# Designing a minibinder against 6-carboxy-5,6,7,8-tetrahydropterin synthase

A methionine at the end of a target helix, touched by both binding helices of the starting design, was the landmark of this site. The target was 6-carboxy-5,6,7,8-tetrahydropterin synthase from Planctomycetota, and its partner was a 64-residue minibinder. All structures and binding effects here were computed, not measured.

Target sequence: MSLTIMRRIRFCAGHRLLRHGGMCEHFHGHNYVADFFVEGDSQDEVGRVVDFSELKRRVKGWIDENWDHAFLISHEDDNARKALEMVEPSRFYVLPYNPTAENMAKYLLEEVCPQVLDGSGANAVSVRIWETQDSYAEASVDQNSGQTSVGSAISSAEF

Starting binder: MSEEQKVMLEELRSFIKFFKKHGYISPEVIASVEKNLKKRGYPEKAIKEVIEEMADFDEYEENR

Backbone model:
Amino acid sequence: MSLTIMRRIRFCAGHRLLRHGGMCEHFHGHNYVADFFVEGDSQDEVGRVVDFSELKRRVKGWIDENWDHAFLISHEDDNARKALEMVEPSRFYVLPYNPTAENMAKYLLEEVCPQVLDGSGANAVSVRIWETQDSYAEASVDQNSGQTSVGSAISSAEF
Amino acid sequence: MSEEQKVMLEELRSFIKFFKKHGYISPEVIASVEKNLKKRGYPEKAIKEVIEEMADFDEYEENR
């Protein structure tokens, strides 16, 4: 049995999605919650301690620097990128896919957590992104394969 | 004005609407947009309309 620790980070961001056939929605904003589930390194002498303050600084620091008060856009959304490049200073972040809650969770788990947790003794095992109080999307590492799986999770209201 | 320029102005206006609704527009941002539109050869009338939309007096009260 492994011990999992959760750190919650709140941020706000705008995003826009490309629809099927390249049509774009209008920008809109959310008050996001990101829950980072990490396993501590059990190799220290006491085997039980994880530095929560360092975990907080690492994951919150990245969110504050990159996504908080920023526009999230797909790398395929060339018109959004070109328009945002006319705004200086720009607060936008390009994702390799549409910035859905599922893909935001996937990106944090696969691309961000390995970098920001490098050398910390902790590994991220899942990330949840909430757009509302009732539902979240979650990306997690498959324990047997080490591959990421992504799913939209039921809210308590949905069961 | 070309069709590409019309599309780009429409995109830019949607960001301005978002900024007004959820954030602040600063003199620095306004100046950068004006500079970049001029550099890309947009008509002066279209540039002026975008800048006036960004500098709406309601936005100044929100940015206090």

On the binder's first helix, Phe15, Phe18 and Phe19 gathered around target Phe71, while Glu11 formed a salt bridge with target Arg16. The second helix lay along target Met86 to Pro89. Each candidate was built from, and compared with, the best design so far.

## Y42M

Predicted affinity was lower with Y42M. Tyr42, in a binder loop, had rested against target Met86, and the candidate could not be placed reliably. A flexible methionine may have covered that residue less well than a broad ring.

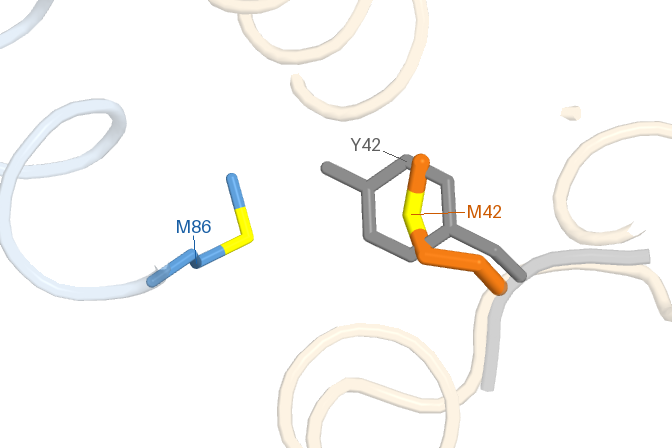
Y42M beside target Met86, with the old side chain in gray, the new one in orange and the target in blue. Here and below, any dashes link polar atoms that lie close in one sampled model; the text goes by what most predictions agree on, which may be fewer bonds.

## F18M

F18M, in the first helix, was predicted to be deleterious. Binder Phe18 had lain against target Gly14, His28, Gly29 and Phe71. No dependable binding mode emerged for methionine, but glycines leave backbone exposed, and such a surface plausibly suited a flat ring better.

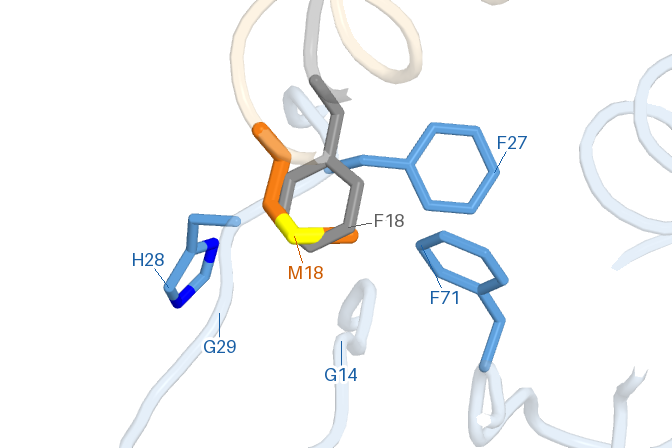
F18M with target Gly14, Phe27, His28, Gly29 and Phe71.

## I16V, H22L and E52Q

Together, I16V, H22L and E52Q were predicted to be neutral and were not kept. Binder positions 16 and 52 had no consistent target contact before or after. Leu22 reached target His69, but this gain, amid small shifts elsewhere, brought no net advantage.

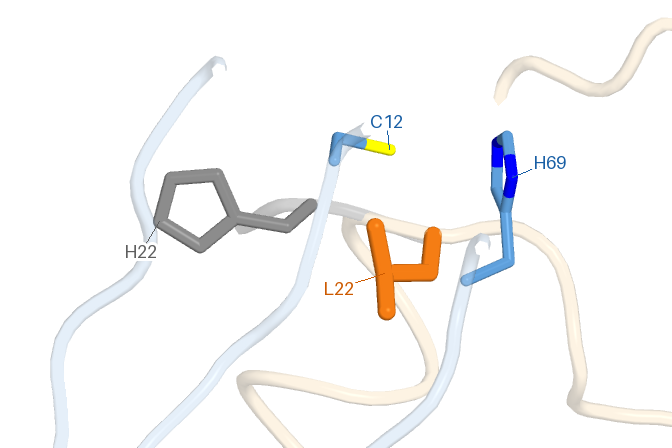
H22L near target Cys12 and His69.

## I16V and D58S

The predicted effect of I16V with D58S was negative. Neither Ile16 in the binder's first helix nor Asp58 in a loop had steadily touched the target, so the contacts did not explain the decline or the candidate's uncertain placement.

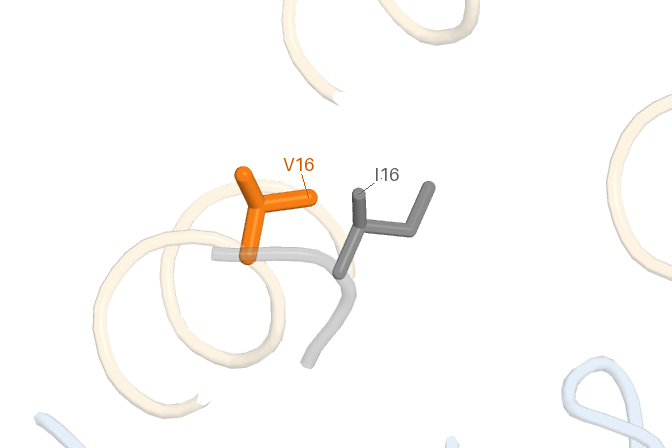
I16V, with no target residue near enough to draw.

## E11D and Y24Q

The modelled interaction got weaker with E11D and Y24Q, and the complex became uncertain. Binder Glu11 had paired with target Arg16 and touched Asn79, whereas loop residue Tyr24 had no steady partner. The shorter aspartate may have lacked reach, though neither substitution was tested alone.

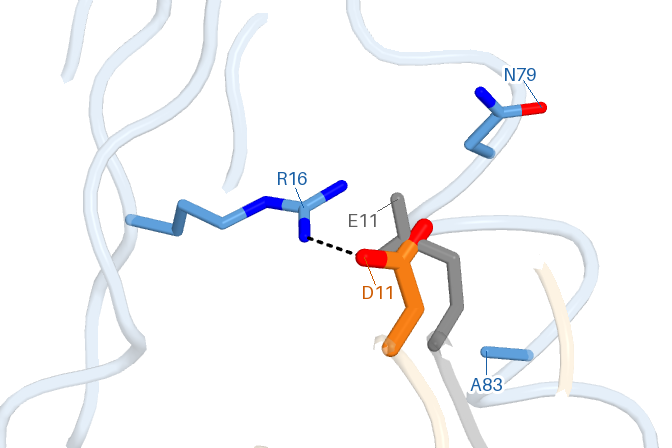
E11D with target Arg16, Asn79 and Ala83.

## M8I and F15I

Predicted affinity was higher with M8I and F15I, and both were carried forward. Binder Ile8 kept target Lys82 and Ala83 but exchanged Met86 for Asn79. Ile15 retained target Phe27, Phe71, Ala83 and Leu84, losing Ala80. Elsewhere, binder Glu4 gained a salt bridge to target Lys82, and Phe18 and Phe19 reached target Ala13 and Arg91, respectively. Compact, branched side chains may have seated the first helix better, but the credit belonged to the pair.

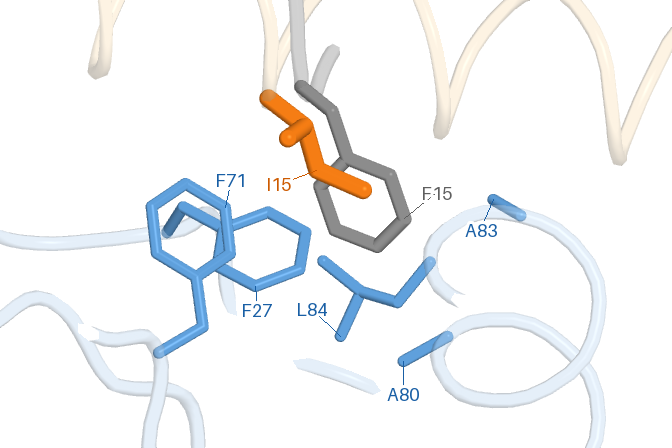
F15I among target Phe27, Phe71, Ala80, Ala83 and Leu84.

## F19G, S32T and L37I

The candidate carrying F19G, S32T and L37I was less likely to bind, by the model. Gly19 gave up the ring's contacts with target Phe71 and Arg91. On the second helix, Thr32 still touched target Glu88 but lost the hydrogen bond to its backbone, while Ile37 stayed against target Met86. Either loss could have mattered, as could glycine's tendency to loosen helices.

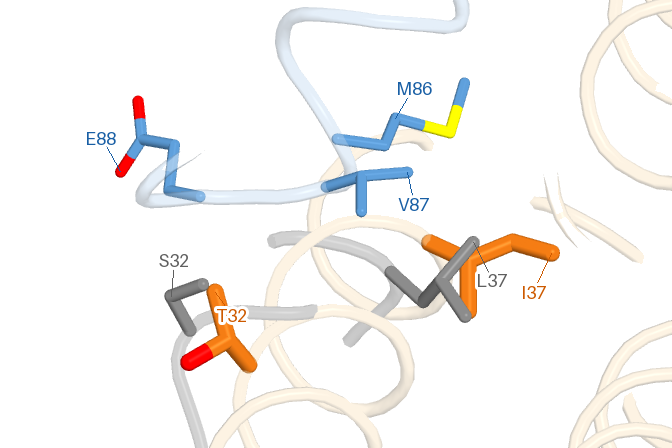
S32T and L37I along target Met86, Val87 and Glu88.

## V7T and H22S

V7T with H22S left predicted affinity about the same, and neither was retained. Binder Thr7, similar in shape to valine, preserved the contact with target Asn79. His22 had only grazed target Cys12 and His69, so serine probably had little to lose.

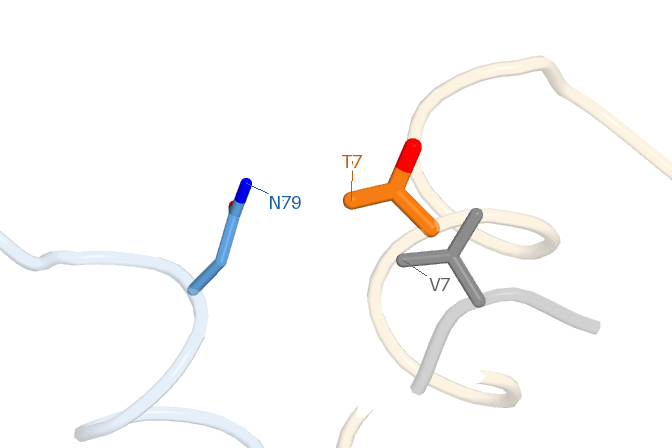
V7T beside target Asn79.

## E11L

E11L was predicted to be beneficial and joined the best design so far. The binder traded its salt bridge with target Arg16 for leucine packing against Arg16 and Asn79. Binder Glu10 gained target His26, and Ser14 hydrogen-bonded to the backbone of target Phe27, although Phe19 lost target Arg91 and Val29 lost target Val87. Arginine has a nonpolar stem, and covering it may have been worth more than pairing with its charge.

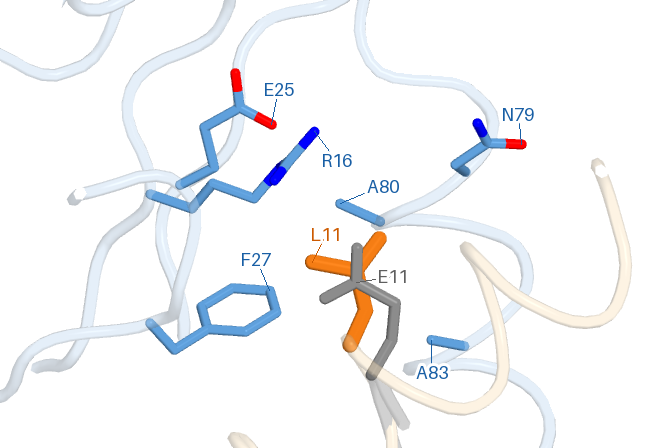
E11L with target Arg16, Phe27, Asn79 and their neighbours.

## F18N, E28N and V29Y

The predicted effect of F18N, E28N and V29Y was strongly negative, leaving no trustworthy complex. Binder Phe18 had covered target Ala13, Gly14, Gly29 and Phe71. On the second helix, Glu28 had touched target Pro89, and Val29 had skimmed the same loop. Replacing the ring with a small polar group was a plausible cause, though not an isolated one.

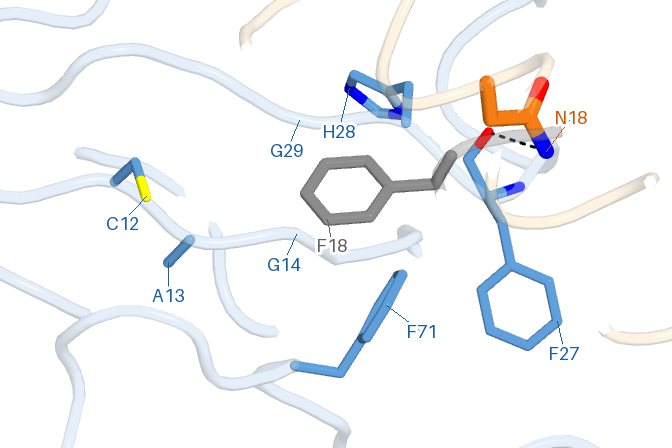
F18N facing target residues including Ala13, Gly14, Gly29 and Phe71.

## F19Y

The modelled interaction was essentially unchanged by F19Y, which was not adopted. Binder Tyr19 met target Phe71 and Val87 just as phenylalanine had, while other contacts came and went. The shared ring apparently did the work.

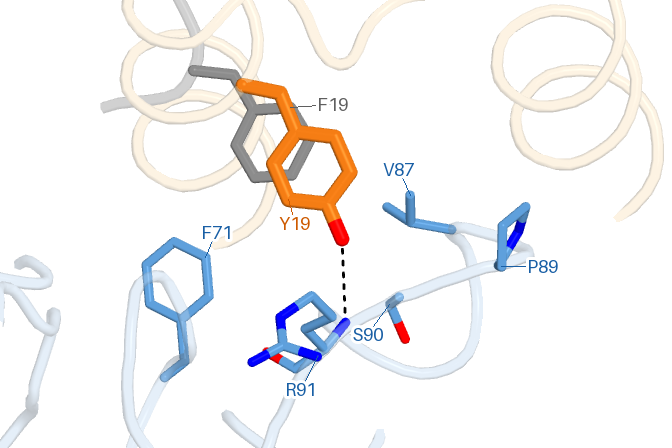
F19Y with target Phe71, Val87, Pro89, Ser90 and Arg91.

## S32A and N36M

Predicted affinity was far lower with S32A and N36M, and the binder's position became unclear. From the second helix, Ser32 and Asn36 had hydrogen-bonded to the backbone of target Glu88 and Met86, respectively. Neither new side chain could reproduce those bonds, suggesting that this stretch of backbone needed a polar partner.

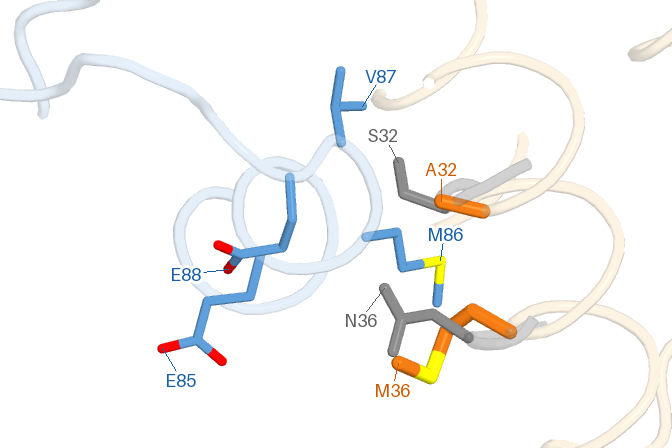
N36M and S32A beside target Glu85, Met86, Val87 and Glu88.

## F18W

F18W was predicted to be neutral, so phenylalanine stayed. Binder Trp18 covered the same target residues: Ala13, Gly14, Gly29 and Phe71. Set beside the earlier methionine result, this suggested that an aromatic face mattered, while extra size added nothing.

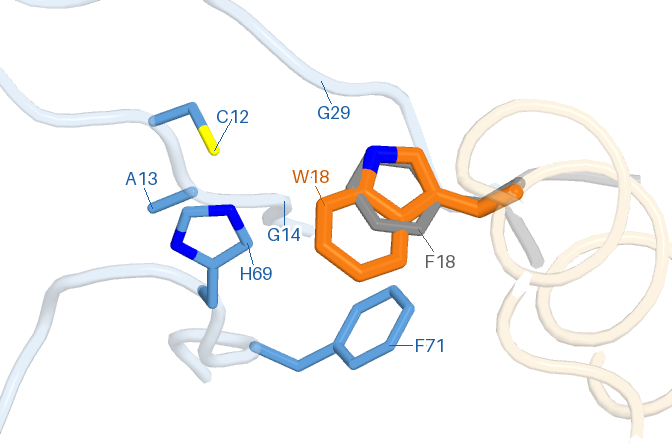
F18W with target Cys12, Ala13, Gly14, Gly29, His69 and Phe71.

## I8H, F18S and S32H

With I8H, F18S and S32H, the modelled interaction got much weaker and lost any well-defined arrangement. Binder Ile8 had fitted against target Asn79, Lys82 and Ala83, Phe18 had covered the glycine patch, and Ser32 had bonded to the backbone of target Glu88. All were altered at once, so the damage could not be apportioned.

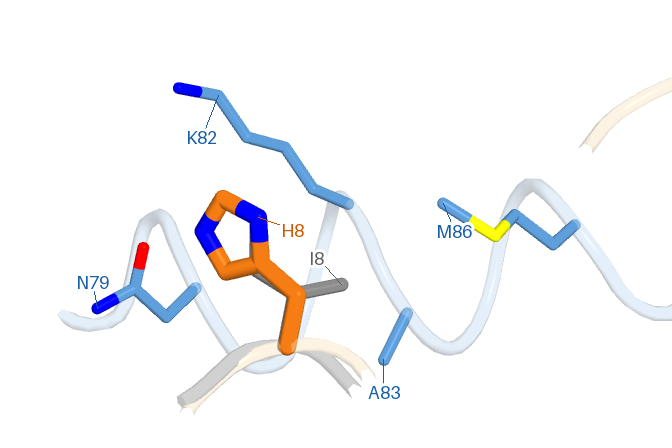
I8H laid onto the earlier design's pose, with target Asn79, Lys82, Ala83 and Met86.

## V7A, L11F and L37Y

V7A, L11F and L37Y made the candidate much less likely to bind, by the model. Binder Val7 had touched target Asn79, Leu11 had met Arg16 and Asn79, and Leu37 had met Met86. The new contacts could not be established. The larger rings may have crowded the interface, or alanine may have left a gap.

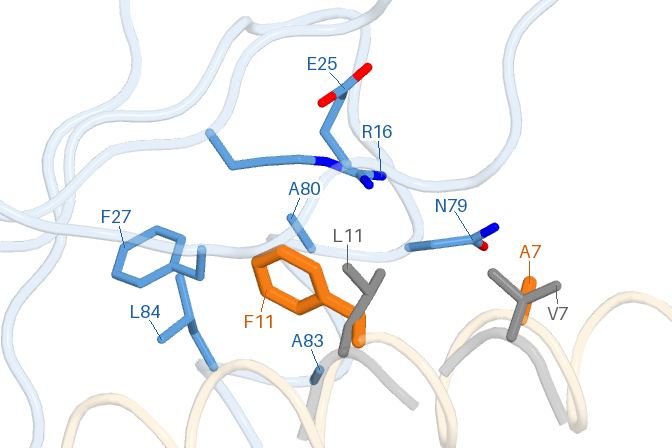
L11F and V7A near target residues including Arg16, Phe27 and Asn79.

## E10F, V33I and L37I

The combination of E10F, V33I and L37I was predicted to be deleterious. Binder Phe10 extended beyond target His26 to Cys24 and Glu25, and Ile33 kept target Val87, but Ile37 only brushed target Met86. Despite other gains, binder Ile15 lost target Phe71 and Tyr24 lost target His69. New packing at the rim may have come at the centre's expense.

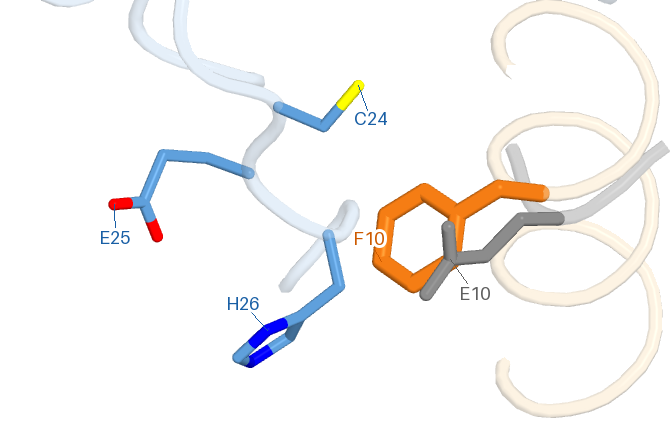
E10F with target Cys24, Glu25 and His26.

## I8K and I15T

I8K with I15T had a large negative predicted effect, and no reliable placement was found. Binder Ile8 had sat against the target helix around Ala83, and Ile15 among target Phe27, Phe71, Ala83 and Leu84. Burying a charge or a hydroxyl without a partner is costly, which probably counted against this pair.

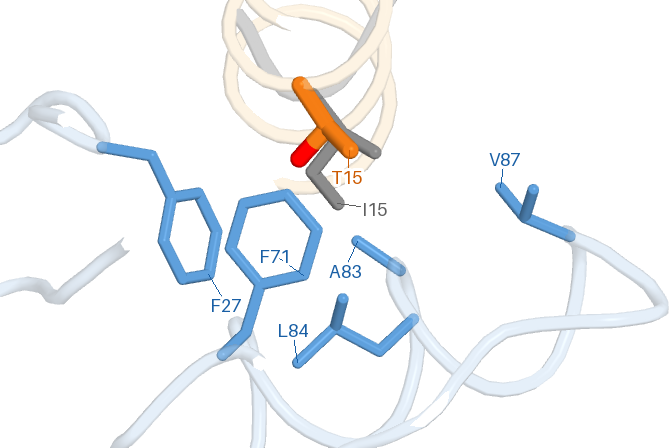
I15T laid onto the earlier design's pose, with target Phe27, Phe71, Ala83, Leu84 and Val87.

## S14G, Y24Q and K35R

The modelled interaction got stronger with S14G, Y24Q and K35R, and all were kept. Binder Lys35 had scarcely reached target Glu88, whereas Arg35 formed a salt bridge with it. Gly14 gave up serine's contact with target His26 and its bond to the Phe27 backbone, and binder Glu10 also left His26. Gln24 lost tyrosine's hydrogen bond to target His69, against which binder His22 now settled. The salt bridge may have outweighed these losses, but no candidate isolated it.

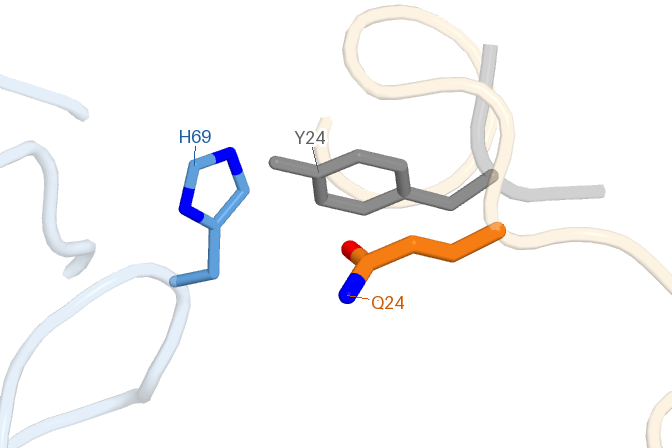
Y24Q beside target His69.

## The resulting design

The best design overall carried M8I, E11L, S14G, F15I, Y24Q and K35R. Its predicted affinity was far higher than that of the start, and its interface was modelled with confidence.

Final sequence: MSEEQKVILELLRGIIKFFKKHGQISPEVIASVERNLKKRGYPEKAIKEVIEEMADFDEYEENR

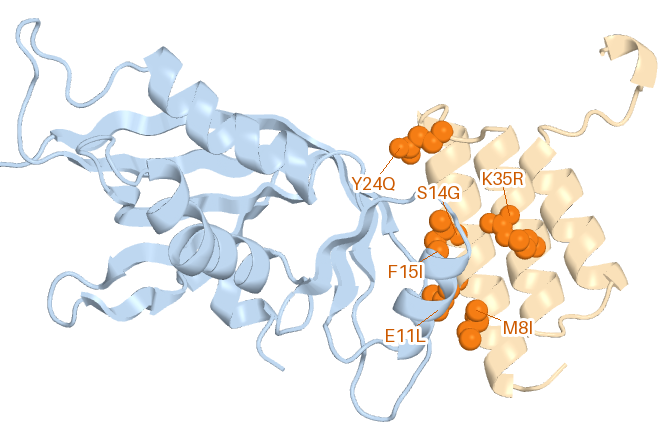
The final complex, with the target in pale blue, the binder in pale orange and the changed side chains as orange spheres.

## What this target wanted from a binder

The predictions favored a nonpolar face on the first helix: Ile8 against target Lys82 and Ala83, Leu11 against target Arg16 and Asn79, and Ile15 among target Phe27, Phe71 and Leu84. They favored aromatic rings further along, with phenylalanine or tryptophan at binder position 18 over target Gly14 and Gly29, and phenylalanine or tyrosine at 19 against target Phe71 and Val87.

On the second helix, the favored design used Ser32 and Asn36 to hydrogen-bond to the target backbone, and Arg35 to pair with target Glu88. Binder Leu37, Arg40 and Tyr42 surrounded target Met86.

The predictions argued against methionine at binder positions 18 and 42. On the less direct evidence of combined substitutions, they also disfavored polar residues at 8, 15 and 18, glycine at 19, bulky rings at 11 and 37, and losing the hydrogen bonds from 32 and 36.